# Fitting a minibinder to a lactoylglutathione lyase family enzyme

Our target is a catechol 2,3-dioxygenase-like lactoylglutathione lyase family enzyme from Actinomycetota, or possibly one domain of it: MTTHLRSLHAVAIPVTDQDAALGFYRDVLGLTVSLDEHLADDFRWVEVALPDTPVRLALVRAEDGFAAGRDTGIRLMTADAAADHATLTTAGVDVGDLLLWDTAPPMFALRDPDGNTLYVMEPPA

We start from this 63-residue helical minibinder: MSLPERIALGALAYQISRAKREGLSEEDLARAKRRIQRRIDQLARQIDQPVAVESLRKLLRAV

The site lies mostly on the target's strands, which supply S34, L35, E37, L39, A40, F43, W45, E47, R56, V60 and R61. Loops add H9, E63 and F66.

The binder meets this surface with helices 1 and 3. Its M1, R6 and L9 rest on target F43, L3 on target F66, A13 on target L35, and Y14 on target H9 and R56. From helix 3, A52, S55 and L56 gather around target L39, while V51 and L59 reach target A40 and E37.

Every structure and every change in binding I describe is a computer prediction, not a measurement. All edits are in the binder, and we compare each mutant with the parent, the best design up to that point.

## Along the face of helix 1

Let's begin with R21K/Q37R/V53I, which is predicted to leave binding about unchanged. Binder R21 only grazes target S34, whereas the lysine forms a hydrogen bond to its backbone. Meanwhile, binder A13 loses its packing on target L35. Positions 37 and 53 have no lasting hold on the target before or after. The small gain and loss may cancel, and we keep the parent.

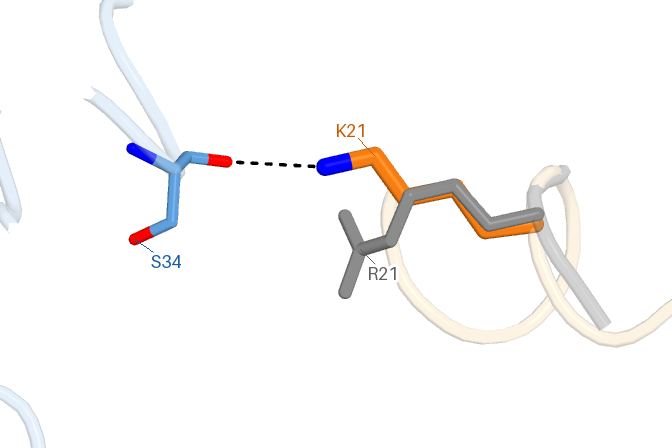
R21K beside target S34, with the old side chain in gray, the new one in orange and target residues in blue. Throughout, dashed lines are the polar contacts of just the one model drawn; the text counts only contacts that most of the models share.

The R6Q mutation boosts predicted affinity. Arginine here packs on target F43, hydrogen-bonds to the backbone of target R61 and forms a salt bridge with target E63. Glutamine keeps the packing and the hydrogen bond but gives up the bridge, and binder A13 slips off target L35. However, the backbone of binder L3 now bonds to E63. Perhaps that exchange pays because an exposed salt bridge is often worth little in water. This mutant becomes the parent.

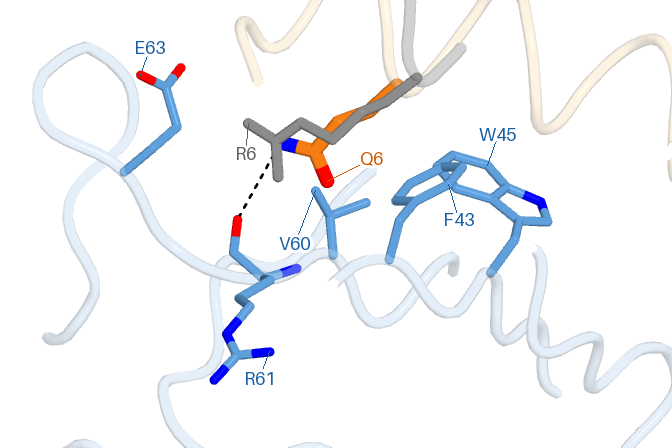
R6Q among target F43, W45, V60, R61 and E63.

Given L9I/Y14R/A52L, the mutant is expected to fall short of the parent. I9 still sits on target F43. R14 keeps the tyrosine's packing on target H9, and adds a hydrogen bond to it, packing on target L35 and a salt bridge with target E47. L52 spreads from target L39 onto A40 and F43, and binder L3 reaches target V60, though binder V51 loses A40. The interface looks richer, so the contacts don't readily explain the decline. We drop these edits.

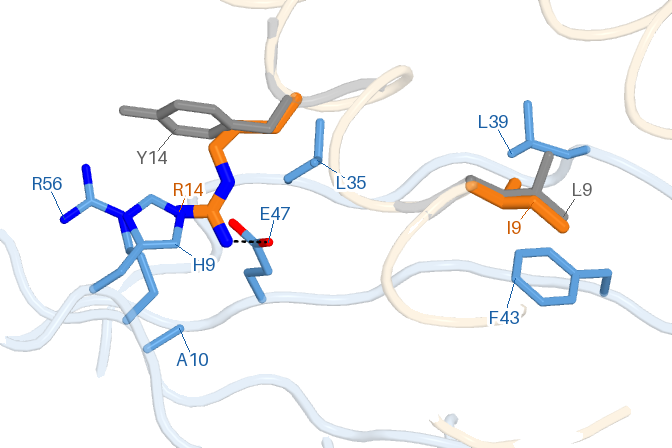
Y14R and L9I with target H9, L35, F43, E47 and R56.

## Helix 3 and the surface around target L39 and F43

On this prediction, I47V/V53I would make binding stronger. Position 47 lies in a binder loop and position 53 in helix 3, and neither touches the target consistently, with old or new side chains. Moving a methyl group's worth of bulk might adjust the binder's own packing, but that is a guess. V53I appeared earlier in a neutral mutant, with different partners, so I can't assign the credit. Both edits go forward.

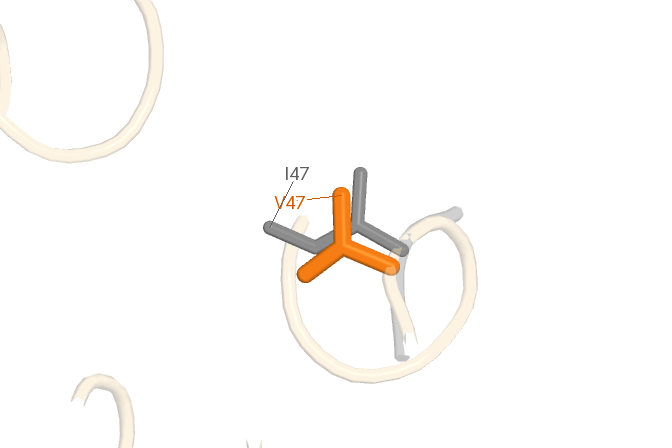
I47V, with no target residue near enough to be drawn.

I'd call Q6R/S55E a heavy loser for predicted binding. Arginine regains its salt bridge with target E63, and the backbone bond from binder L3 to E63 disappears, reversing the earlier exchange. On helix 3, E55 still packs on target L39 but loses the serine's hydrogen bond to that residue's backbone. A new backbone bond from binder A52 to L39 apparently doesn't compensate. A small hydroxyl may suit this spot better than a long acid, although the arginine probably shares the blame. The parent stays.

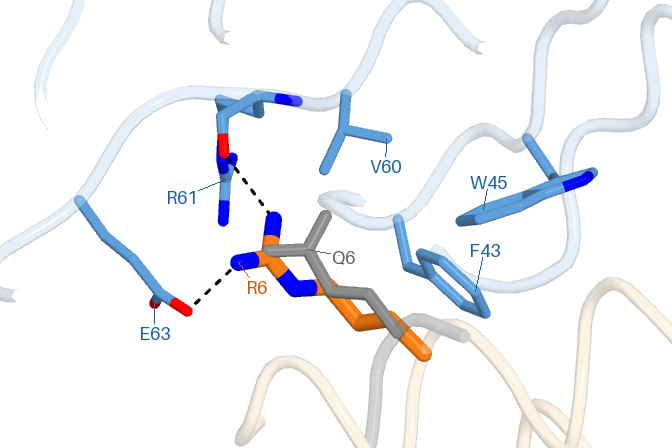
Q6R with target F43, V60, R61 and E63.

L9S/L56M is predicted to weaken binding sharply. In the parent, these leucines cover target F43 and L39, respectively. The mutant can't be placed reliably on the target, so we have no new contacts to read. Serine removes most of the nonpolar surface at position 9, and methionine is more flexible than leucine. Either could loosen the fit, and we keep both leucines.

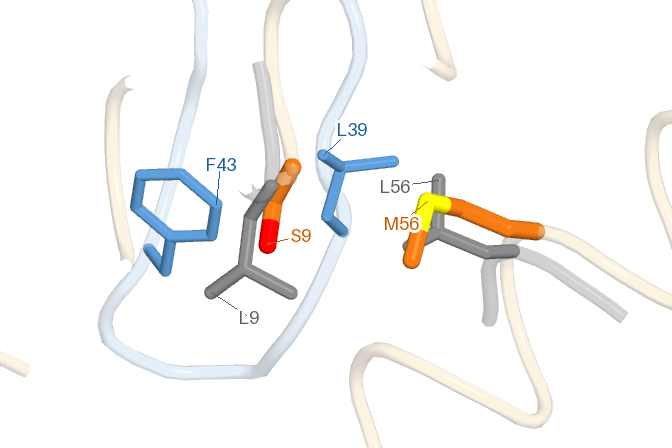
L9S and L56M with target F43 and L39.

The M1L/G10R/V51P mutation severely compromises predicted affinity, and again no dependable bound structure emerges. In the parent, M1 lies on target F43, V51 lies on target A40, and G10 just brushes target L35, F43 and W45. Arginine may need room that glycine never did, while proline could disturb helix 3. We can't separate those possibilities, and none of the edits is kept.

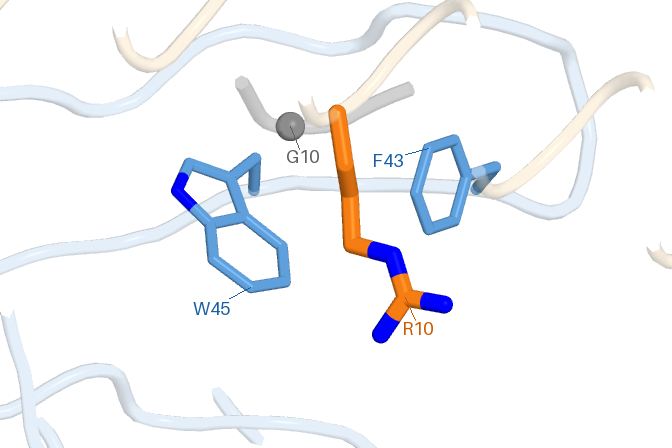
G10R next to target F43 and W45.

## Target H9, E47 and the neighboring strand

Given L3I/Y14R, the mutant is expected to bind far less well than the parent. R14 again hydrogen-bonds to target H9 and pairs with target E47, and it packs on target H9, L35 and R56. Binder A52 gains a backbone bond to target L39, and binder R21 no longer sits near the like charge of target R56.

The damage seems to lie at the start of helix 1. L3 packs on target V60 and F66 and bonds through its backbone to target E63, but I3 holds none of this. Binder Q6 also loses its bond to target R61. Isoleucine branches closer to the backbone and may fit poorly here, though Y14R has now appeared in two unfavorable mutants. We stay with the parent.

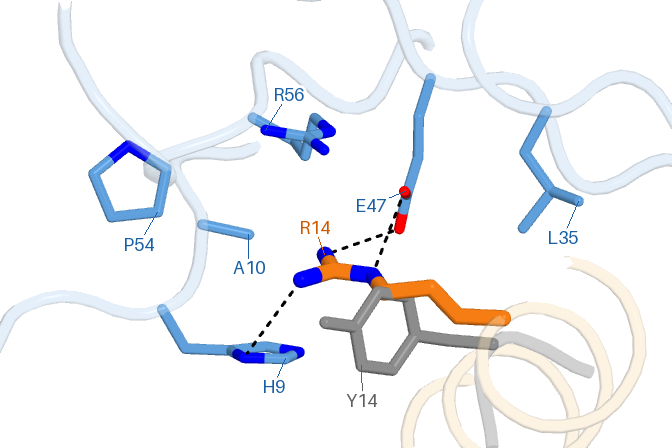
Y14R with target H9, L35, E47 and R56.

On this prediction, Y14H/S17D/A52V would make binding stronger. H14 keeps the tyrosine's contact with target H9 and also packs against and hydrogen-bonds to target E47. D17 rests on target L35, which serine scarcely reaches. V52 extends the alanine's contact with target L39 to F43. The like-charge encounter between binder R21 and target R56 also goes away.

A compact polar ring plausibly suits the space by E47, and valine suits the nonpolar patch. No edit is tested alone, so they share the credit, and all three enter the new parent.

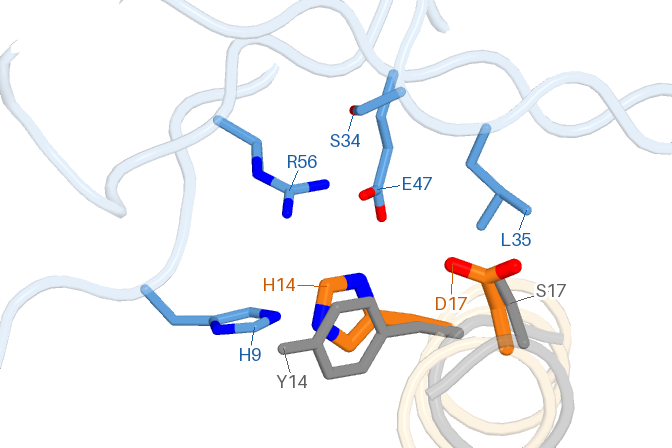
Y14H and S17D with target H9, S34, L35, E47 and R56.

I'd call V52Q a loser for predicted binding. Glutamine keeps the valine's contacts with target L39 and F43 and even adds A40. But it brings a polar amide onto nonpolar side chains with no new hydrogen bond, which probably costs more than the extra contact returns. Valine stays.

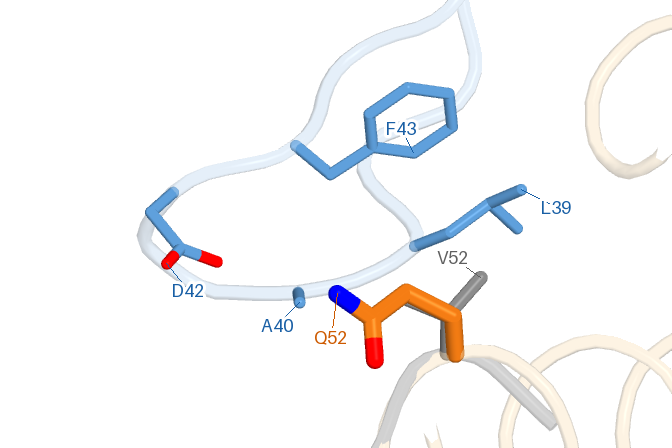
V52Q with target L39, A40, D42 and F43.

## Helix 1 against the target's aromatic residues

Q6F/L9Y is predicted to weaken binding drastically, leaving no trustworthy docked arrangement. The parent's Q6 packs on target F43 and V60 and bonds to the backbone of target R61, with L9 also on F43. Adding rings beside a phenylalanine sounds attractive, but F6 can't make that side-chain hydrogen bond, and the two rings may crowd the interface. We discard the pair.

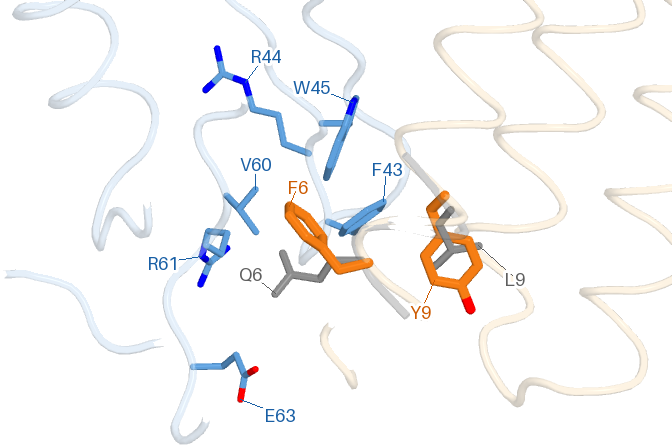
Q6F and L9Y, laid onto the parent's pose, with target F43, W45, V60 and R61.

The R21Q mutation essentially spares predicted affinity. Arginine only skims target S34, and glutamine makes no persistent contact. This position seems to contribute little, in keeping with the neutral mutant that carried lysine here. With nothing gained, R21 remains.

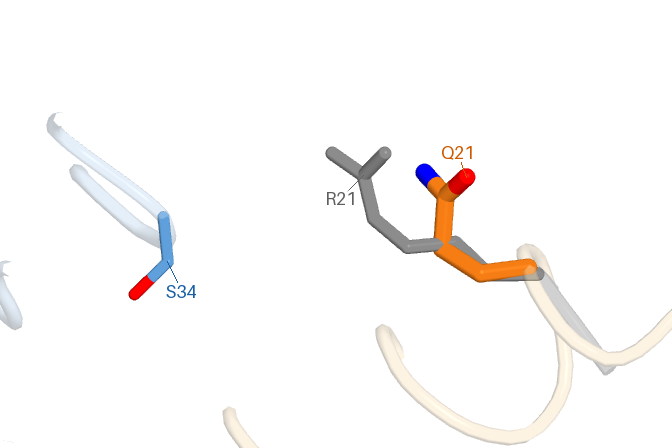
R21Q near target S34.

Given L3F/L9F/G10Y, the mutant is expected to fall far below the parent. It has no convincing placement on the target. The edits replace the leucines on target F66 and F43, and the glycine lying close to target F43 and W45. Three large rings may simply hold helix 1 off the surface, although we can't tell which matters most. The parent stands.

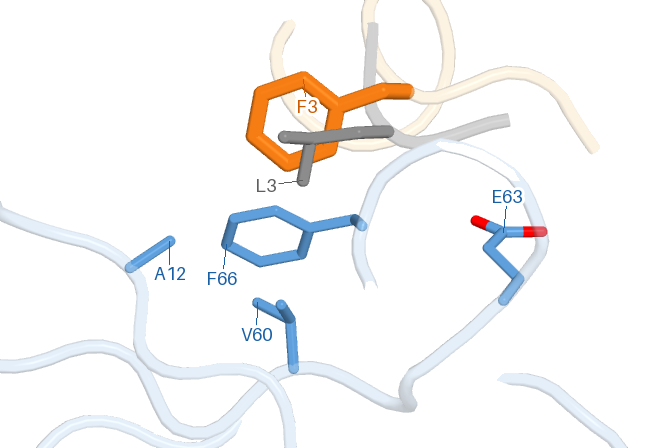
L3F with target A12, V60, E63 and F66.

On this prediction, Q6N/V51N would make binding much weaker. N6 still touches target F43 but loses target V60 and the bond to target R61, and binder L3 loses its bond to target E63. Asparagine has glutamine's amide on a shorter arm, so reach may be the problem. N51 only brushes target L39 and A40, whereas valine packs on A40. Both helices lose contact, and we keep neither edit.

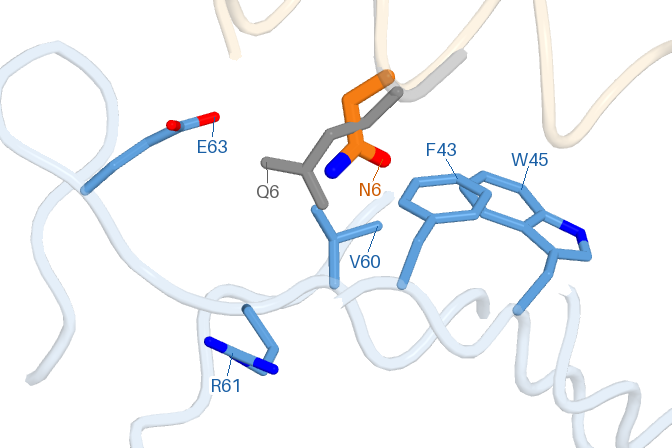
Q6N with target F43, V60, R61 and E63.

I'd call I7F/L59F a clear loser, with a large drop in predicted binding. I7 hardly reaches target W45, while F7 packs on it and on target A12, and binder G10 gains a backbone hydrogen bond to W45. F59 rests on target E37, as leucine does. These contacts don't account for the drop, though the added bulk could strain the binder. We retain the parent.

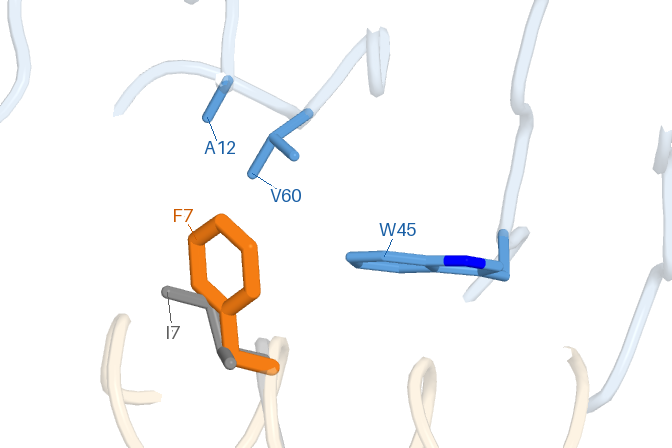
I7F with target A12, W45 and V60.

L3I/L9K/V51Y is predicted to weaken binding greatly, and its position on the target is too uncertain to interpret. It alters the parent's contacts with target F66, F43 and A40 together. I3 has lost its grip once before, K9 brings charge to a nonpolar patch, and Y51 is much larger than valine. Any of them could contribute, and none is carried forward.

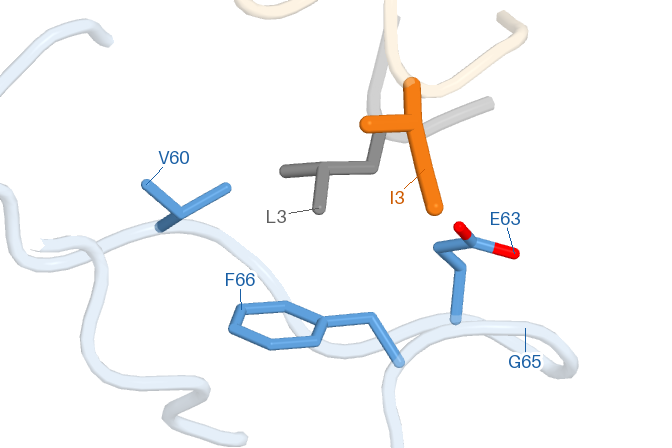
L3I, laid onto the parent's pose, with target V60, E63, G65 and F66.

## What this surface asks of a binder

The best design carries R6Q/Y14H/S17D/I47V/A52V/V53I. It is predicted to bind far better than the start, with a confidently modelled interface: MSLPEQIALGALAHQIDRAKREGLSEEDLARAKRRIQRRIDQLARQVDQPVVIESLRKLLRAV

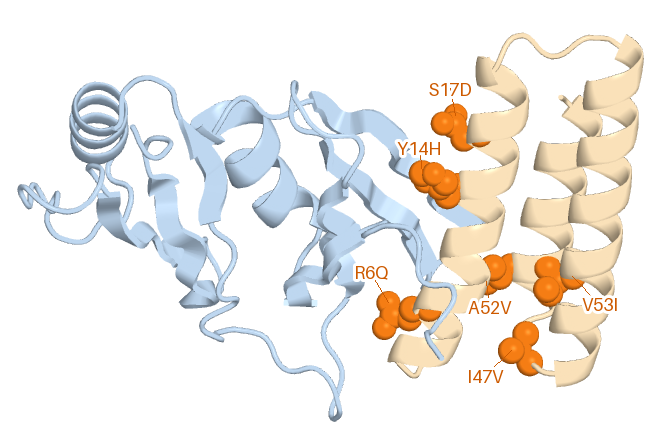
The final complex, with the target in pale blue, the binder in pale orange and side chains that differ from the start as orange spheres.

The predictions favor modest nonpolar side chains over target F43 and L39. Binder M1, L9 and V52 cover F43, V52 and L56 cover L39, and L3, V51 and L59 extend the packing to target F66, A40 and E37.

They also favor polar groups of the right length. Binder Q6 reaches the backbone of target R61, while the backbone of L3 bonds to target E63. Binder S55 bonds to the backbone of target L39, and H14 meets target H9 and E47, with D17 nearby on target L35. Position 21 appears tolerant, and V47 and I53 seem to help without touching the target.

The single edits argue against arginine at 6 and glutamine at 52. Less certainly, since these came in combinations, the predictions discourage large rings at 3, 6, 7, 9 and 10, isoleucine at 3, and polar or charged residues at 9. On this surface, an extra contact or salt bridge is not enough to predict stronger binding.